# Fitting a minibinder to the strands and loops of bS16

A protein surface that mixes oily side chains, charges and exposed backbone poses an awkward problem. A binder has to cover the nonpolar parts while compensating the polar groups for any water it displaces. Here that surface belonged to small ribosomal subunit protein bS16 from Bdellovibrionales, and its partner was a helical minibinder of 73 residues.

Target sequence: MVVIRLARFGKKHLSLYRVTVADQKYAATGRYLEIVGHFNQIPKGKDVGLTLKMDRVNHWIKLGAKPTERVMGLIRKYEKTEQKT

Starting binder: SRMSRFIELMREKLEEQGLEHVLEEVLRNEDPRTGGELIQATMMLMVRKGMSVDAIDTFLNVARRVMNIMDAQ

The predicted pose of the binder on its target:
């Protein structure tokens, strides 16, 4: 099954993630089909550091890819930010 | 120092990718005390500048390679 999931970057006190499209049988930090975004969860402040290729995300979902709950939350957040003027 | 070595390697490898200017701007305008702080600050700058997902991913790949080099020493 193809999933859209977060893959943690690094192992120290970094709060950085890649948003990946991958076959679920591979480890989260292993093989992937496409990188569709990045997420930096900053412990303090208001700056979230989220970027997504929404055209690619929507493409994979249309083909049956399943976003995780965390990715769904990020997608909703990103779309809200883009609709704001 | 270890931080100076990290910055030197980052500068070299980012220059190969045409991305050294974002690193230099962070170093001029902020005071990152650790490699992690430098990586996070640089990614945030790239997001603020509206740089592409692919450019940010290239930066993170460089950062991973440099961290691996530093950990092997």
């Amino acid at each position: 099954m193809v999933v859209i999931r977060l893959a943690r970057f690094g192992k120290k006190h970094l709060s950085l993630y890649r948003v990946t499209v991958a076959d679920q049988k591979y480890a989260a930090t292993g093989r992937y089909l496409e990188i569709v975004g990045h997420f930096n969860q900053i412990p303090k402040g208001k700056d979230v550091g989220l970027t997504l290729k929404m055209d690619r995300v929507n493409h994979w979902i249309k083909l049956g890819a399943k976003p995780t709950e965390r990715v769904m939350g990020l997608i909703r957040k990103y779309e809200k930010t883009e609709q704001k003027t | 120092s270890r931080m100076s070595r990290f910055i030197e390697l980052m500068r070299e490898k980012l220059e190969e990718q045409g991305l050294e200017h974002v690193l230099e701007e962070v170093l001029r305008n902020e005071d990152p005390r650790t490699g992690g702080e430098l990586i996070q600050a640089t990614m945030m700058l790239m997001v603020r500048k509206g740089m592409s997902v692919d450019a940010i991913d290239t930066f993170l790949n460089v950062a991973r390679r440099v961290m691996n080099i530093m950990d092997a020493q």

At the start, the binder's helix 4 lay across the target's strands, meeting target R18, H38 and K53 and reaching target F9 in a loop. Helix 3 met target L14, L16 and the region around target N40.

In each trial, a script made one or more swaps in the template, meaning the best design so far. All structures and binding changes were computed, and none was confirmed by measurement. Below, target residues are always labelled as such, and all others are the binder's.

## 1. Q40L and M67Q

The Q40L and M67Q swaps compromised predicted affinity for the target. Q40 in helix 3 had rested against target L14 and L16, and M67 in helix 4 against target F9 and L14. A polar glutamine may have suited the latter patch poorly, but the variant could not be placed reliably and neither swap was tested alone. The template stayed.

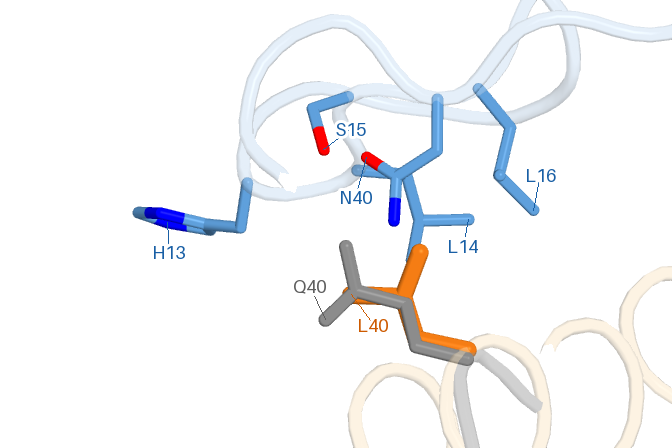
Q40L, with the old side chain in gray, the new one in orange, and target residues including L14, L16 and N40 in blue. Dashes in these pictures mark polar contacts in a single prediction; a bond that most other predictions lack is treated as absent in the text.

## 2. D57E and L60T

With D57E and L60T in helix 4, predicted affinity fell. D57 had formed a salt bridge with target R18 and a hydrogen bond with target H38, while L60 covered target F9 and H38. No dependable pose emerged. Glutamate's extra length may have misplaced the charge, or the smaller, more polar threonine may have left the rings exposed. Neither was kept.

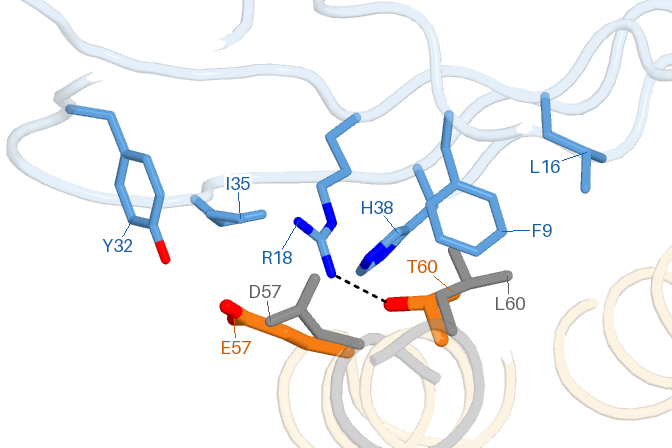
D57E and L60T beside target F9, R18, I35 and H38.

## 3. N61G and M67R

Under N61G and M67R, modelled binding was worse. Glycine gave up N61's hydrogen bond to target R18 and probably made helix 4 less stable. Where M67 had packed against target F9 and L14, arginine only grazed target G10, K11 and L14. Either loss could have mattered, and both swaps were dropped.

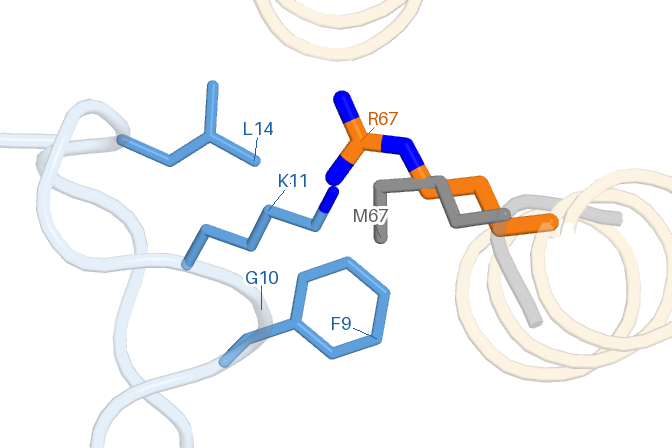
M67R near target F9, G10, K11 and L14.

## 4. D57Y and N61Q

The D57Y and N61Q pair severely compromised predicted affinity and was discarded. Both original side chains had engaged target R18, and D57 had also fitted against target I35 and H38. The new arrangement was uncertain, but tyrosine cannot supply aspartate's salt bridge, and its bulk plausibly crowded the site.

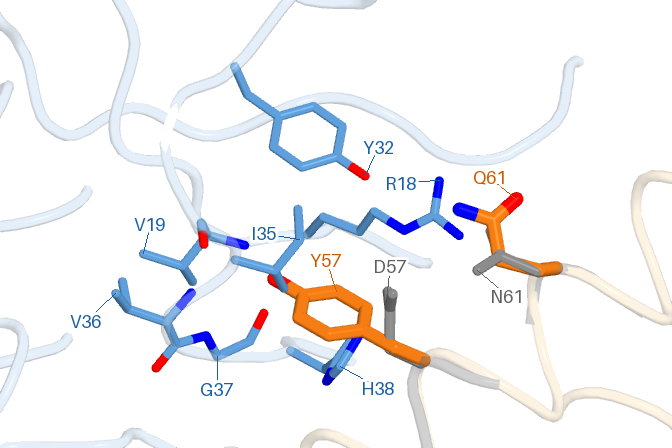
D57Y and N61Q laid onto the earlier design's pose, near target R18, I35 and H38.

## 5. V53Y and I56M

When V53Y and I56M went into helix 4, expected affinity dropped, so the template stood. V53 had nestled among target G37, T51, L52 and K53, with I56 against target H38. Compact, branched side chains may fit these strands better than longer ones, though there was no trustworthy pose to check this against.

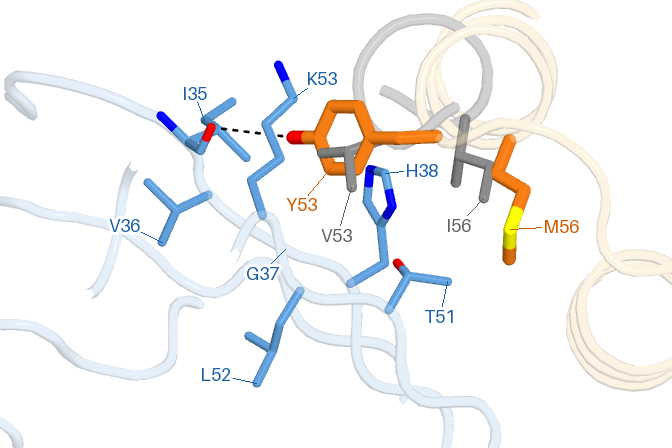
V53Y and I56M beside target G37, H38, T51, L52 and K53.

## 6. A63N

Under A63N, computed binding was far worse, and alanine was retained. A63 in helix 4 had only brushed target F9, and the variant had no clear placement, so the contacts did not explain so large a loss. Perhaps a larger, polar side chain with less liking for helices disturbed the binder's own fold.

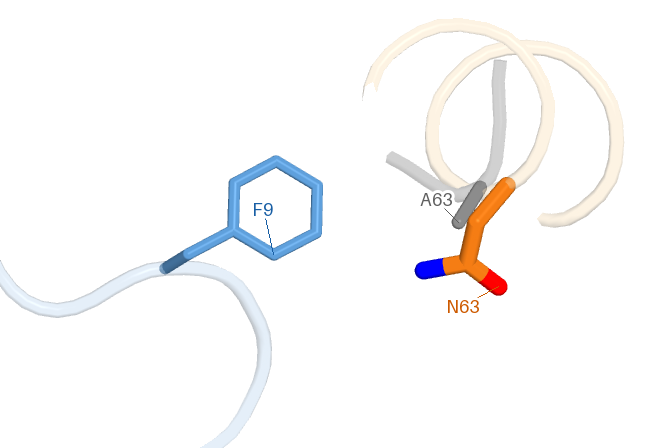
A63N next to target F9.

## 7. M43Q and N61D

The M43Q and N61D swaps left predicted affinity about the same. In helix 3, M43 had lain against target H38, F39 and N40. Glutamine kept only target N40, adding a hydrogen bond to it. D61, despite its complementary charge, barely reached target R18, which N61 had hydrogen-bonded. Elsewhere, Q40 gained a backbone hydrogen bond with target N40, and V47 met target G49. Gains and losses may have cancelled, and the template was unchanged.

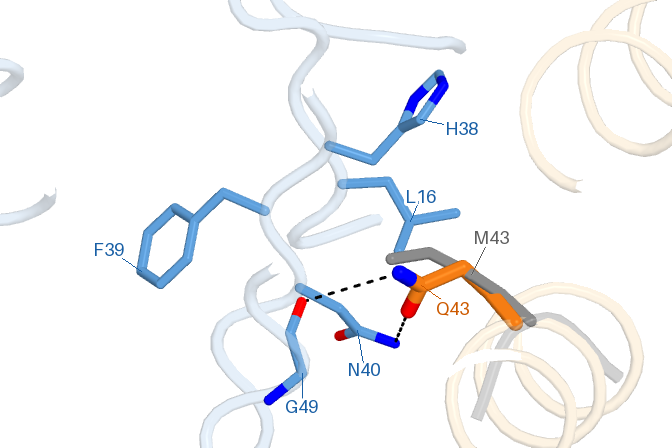
M43Q beside target H38, F39 and N40.

## 8. I56L and L60V

With I56L and L60V in the binder, predicted affinity fell sharply, and neither was kept. Both helix 4 residues had leaned on target H38, and L60 on target F9 as well. The variant's pose was unresolved. Since both swaps preserved nonpolar character, the loss suggests that shape or reach mattered at one or both positions.

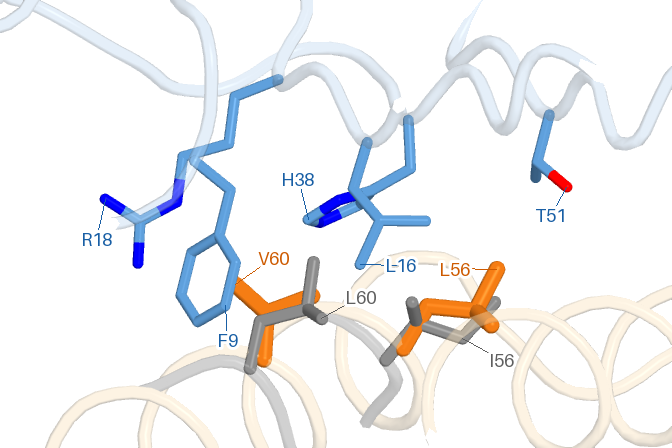
I56L and L60V near target F9, L16 and H38.

## 9. R64E

Under R64E, modelled binding was better. R64 in helix 4 had packed against target F9 while holding its positive charge close to target R18. Glutamate kept the packing and formed a salt bridge with that arginine. Turning repulsion into attraction was the likely reason for the gain, and this design became the template.

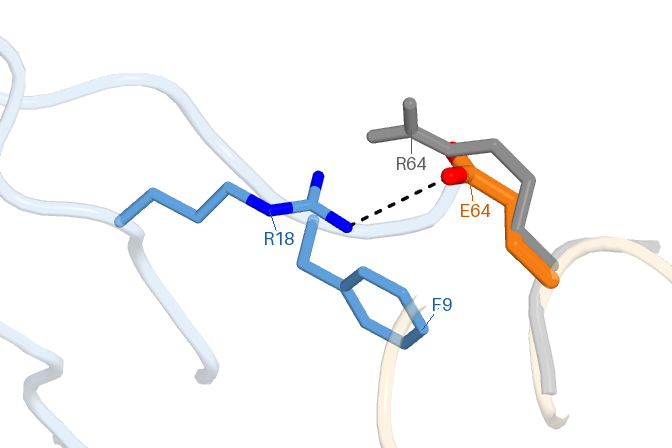
R64E beside target F9 and R18.

## 10. V53I and E64R

The V53I and E64R swaps greatly weakened predicted affinity, leaving the E64 template in place. E64R removed the salt bridge partner of target R18 and restored the like charge. V53I added bulk where valine had fitted by target G37 and T51. With no reliable pose and no test of V53I alone, its share of the loss stayed unclear.

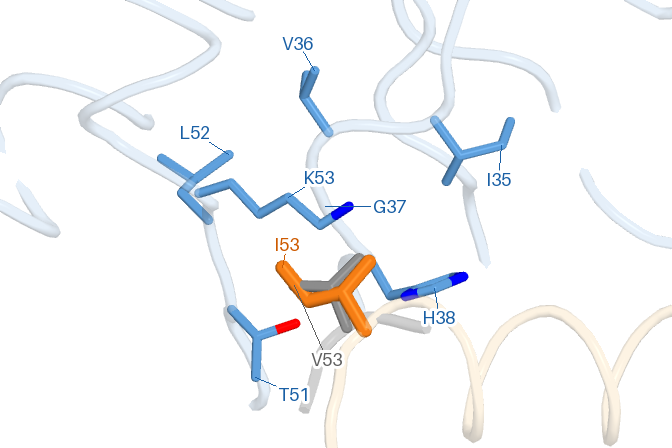
V53I among target G37, T51, L52 and K53.

## 11. M44Y

When M44Y went into helix 3, expected affinity roughly held. Methionine had touched target N40, D47 and G49. Tyrosine kept these, added target K44 and V48, and hydrogen-bonded to the backbone of target I42 and K44. The richer contacts brought no clear benefit, perhaps because those polar groups had to give up water. The swap was not adopted.

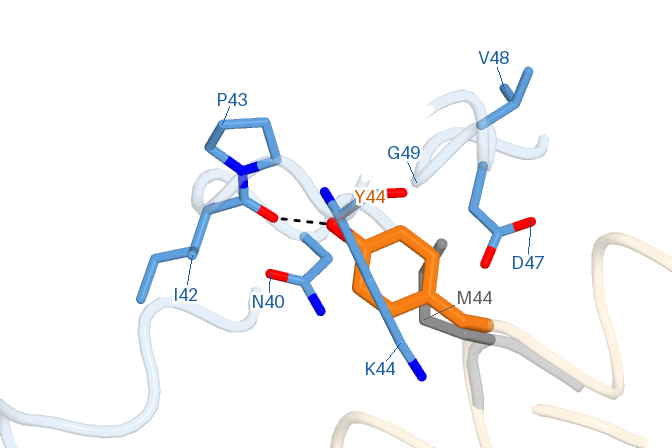
M44Y against target N40, I42, K44, D47 and G49.

## 12. M43F and M44F

Under M43F and M44F, computed binding was far better. F43 kept target H38 and N40, lost target F39, and gained target L16 and G49. F44 extended methionine's loop contacts to target P43 and K44, while Q40 gained a hydrogen bond to target N40.

Broad, rigid rings may have covered this surface at less cost in lost flexibility than methionines did. Neither swap was isolated, so the credit went to the pair, which joined E64 in the template.

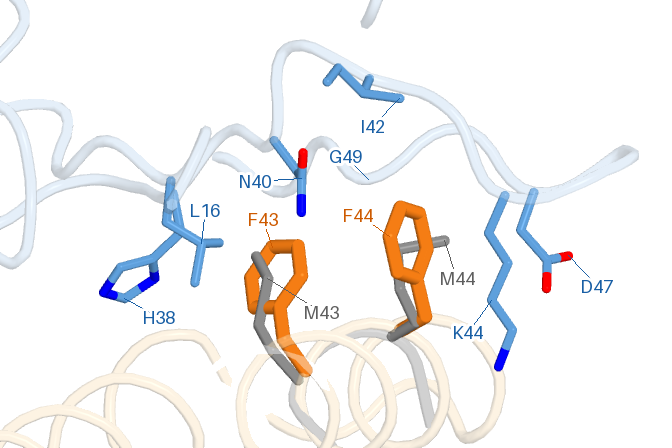
M43F and M44F beside target L16, H38, N40, K44 and G49.

## 13. Q40R and E64Q

The Q40R and E64Q swaps boosted predicted affinity, and both entered the template. Q40 had touched target L14 and hydrogen-bonded to target S15 and N40. Arginine kept the bond to target N40 and added bonds to the backbone of target I42 and P43, a job suited to its long reach.

Q64 stayed against target F9 without the salt bridge to target R18, and L60 picked up target L16. Arginine's gains may have outweighed the lost bridge, or avoiding a positive charge at position 64 may have mattered more than supplying a negative one.

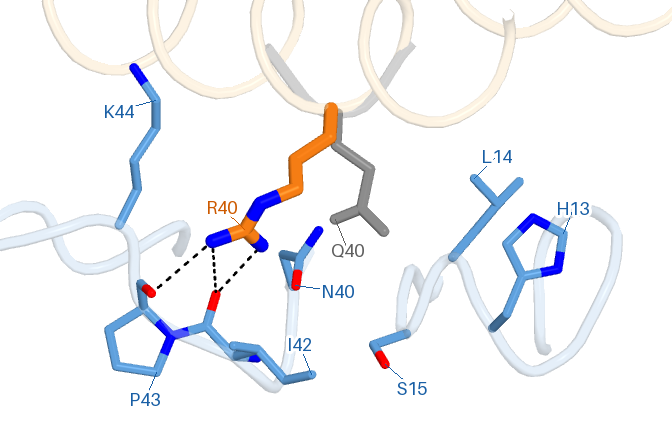
Q40R near target L14, S15, N40, I42 and P43.

## 14. G36A and R48L

With G36A and R48L in helix 3, predicted affinity fell steeply. G36 had skimmed target L14, whereas alanine packed against target H13 and L14. Leucine lost R48's salt bridge to target D47. R40 also left target N40 and I42 for target H13 and L16, and E30, in a binder loop, lost its salt bridge to target K44. The new contacts apparently could not replace the grip on the target loop, and both swaps were rejected.

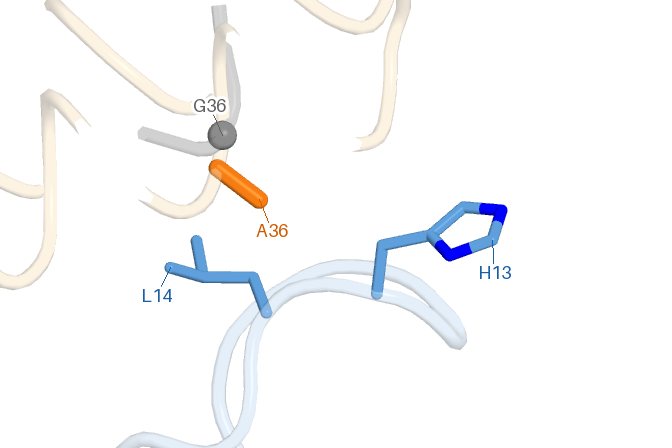
G36A beside target H13 and L14.

## 15. N61Y

Under N61Y, modelled binding was worse, so asparagine stayed. Tyrosine traded the hydrogen bond with target R18 for a glancing contact with target F9, and L60 slipped off target L16. Those losses seemingly outweighed gains elsewhere, including a salt bridge from D71 to target K11.

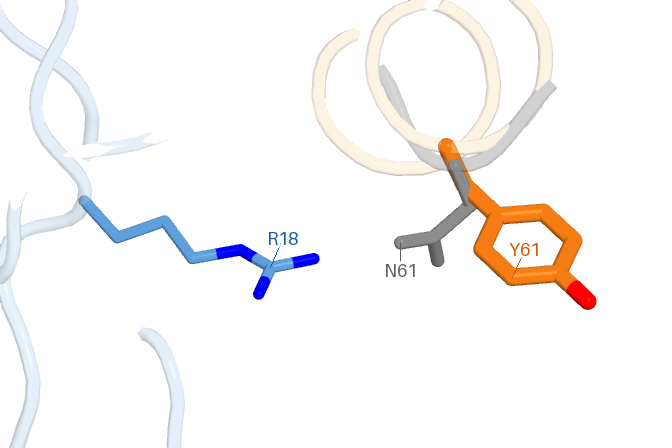
N61Y next to target R18.

## 16. I56F

The I56F swap lowered predicted affinity and was set aside. Phenylalanine kept isoleucine's contact with target H38 and also reached target L16. However, F43 lost target L16, and V53 lost target V36 and L52. The bigger ring appeared to win its contact at its neighbours' expense.

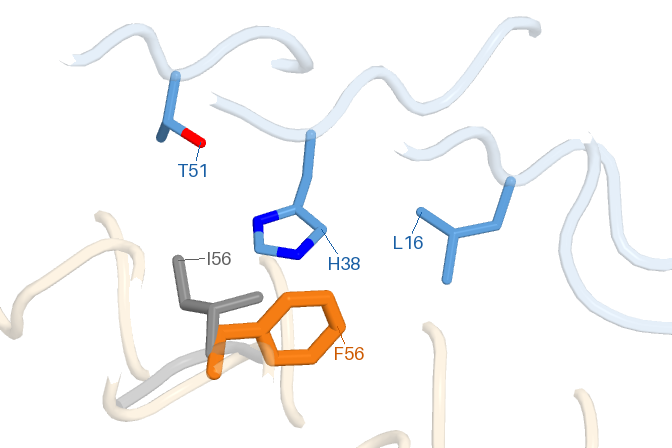
I56F near target L16, H38 and T51.

## 17. F44N and D57T

When F44N and D57T were introduced, expected affinity dropped sharply. N44 offered a hydrogen bond to target N40 in place of phenylalanine's broad loop packing. T57 still bonded to target H38 but lost the salt bridge to target R18 and the packing on target I35 and H38. E30 and R40 also lost bonds to the target loop. Either swap could have driven the decline, and the template stood.

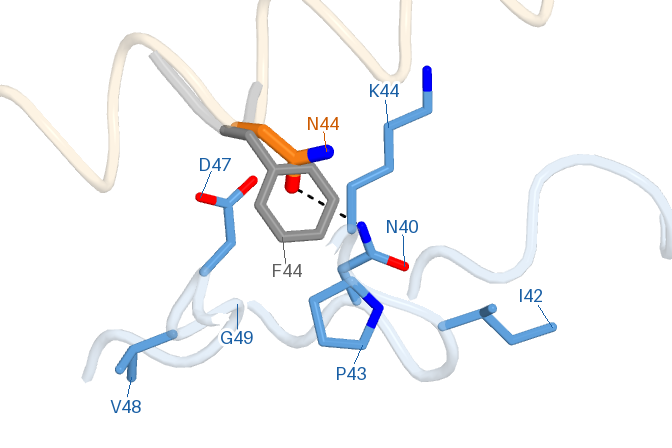
F44N beside target N40, P43, K44, D47 and G49.

## 18. R40Y and F44Y

Under R40Y and F44Y, computed binding was far worse, and neither was kept. Y40 abandoned arginine's bonds to target N40, I42 and P43 for contacts with target L14, S15 and L16. Y44 preserved phenylalanine's packing and bonded to the backbone of target I42, while V53 and L60 lost some packing. The contacts pointed toward position 40, but the two swaps were not separated on this template.

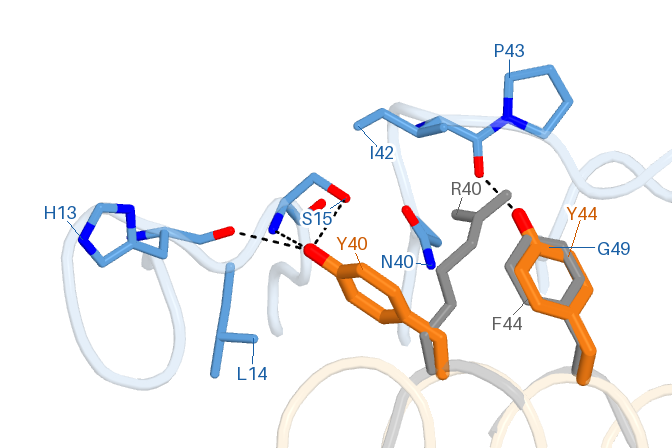
R40Y and F44Y near target L14, S15, N40, I42 and P43.

## 19. R40G and F44M

The R40G and F44M swaps heavily compromised predicted affinity and were dropped. Glycine, with no side chain to make arginine's hydrogen bonds, scarcely met target N40. Methionine missed target P43 and K44, which phenylalanine had covered. E30's salt bridge and some helix 4 packing also vanished, suggesting that a looser hold on the loop unsettled the wider interface.

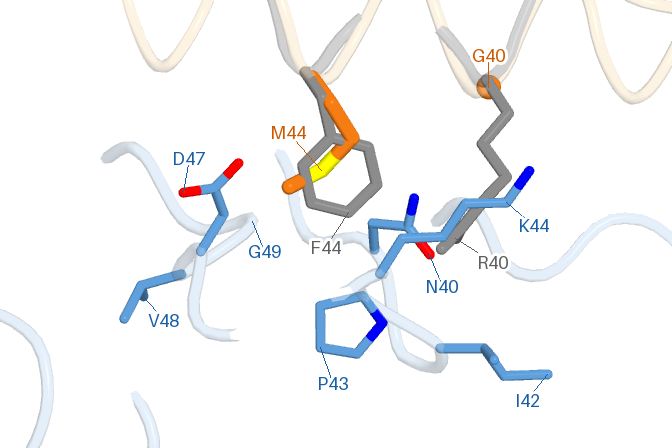
R40G and F44M beside target N40, I42, P43 and K44.

## The resulting design

The best design came from trial 13 and differed from the start by Q40R, M43F, M44F and R64Q. Its predicted binding was far better than the starting binder's, and its interface was modelled with confidence.

Final binder: SRMSRFIELMREKLEEQGLEHVLEEVLRNEDPRTGGELIRATFFLMVRKGMSVDAIDTFLNVAQRVMNIMDAQ

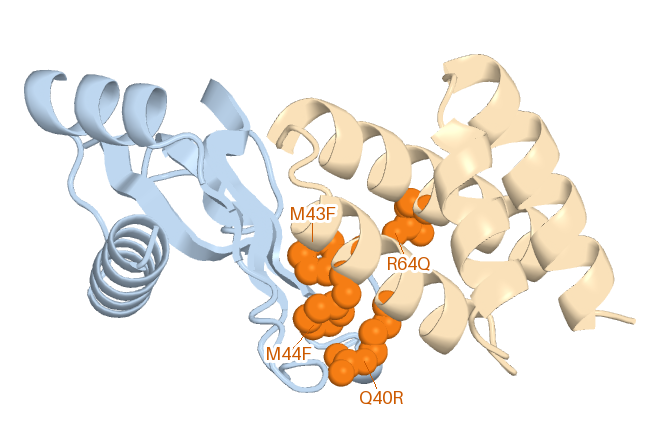
The final complex, with the target in pale blue, the binder in pale orange, and side chains that differ from the start as orange spheres.

## What this target wants from a binder

Along the target loop from N40 to G49, the predictions favored aromatic packing bordered by polar bonds. That meant phenylalanines at binder positions 43 and 44, with R40 reaching the loop's backbone, E30 paired with target K44, and R48 with target D47.

Across the strands, they favored a close fit from V53, I56 and L60, with a small A63 nearby. D57 and N61 engaged target R18, and D54 paired with target K53. Target F9 was covered by L60, M67 and position 64, where an acidic or neutral polar side chain featured in the better designs.

The predictions argued against a positive charge beside target R18, extra bulk at positions 53, 56 and 63, and replacing D57. They also disfavored giving up bonds to the loop for contacts around target L14. Added contacts alone were a poor guide, especially when they displaced those of a neighbour.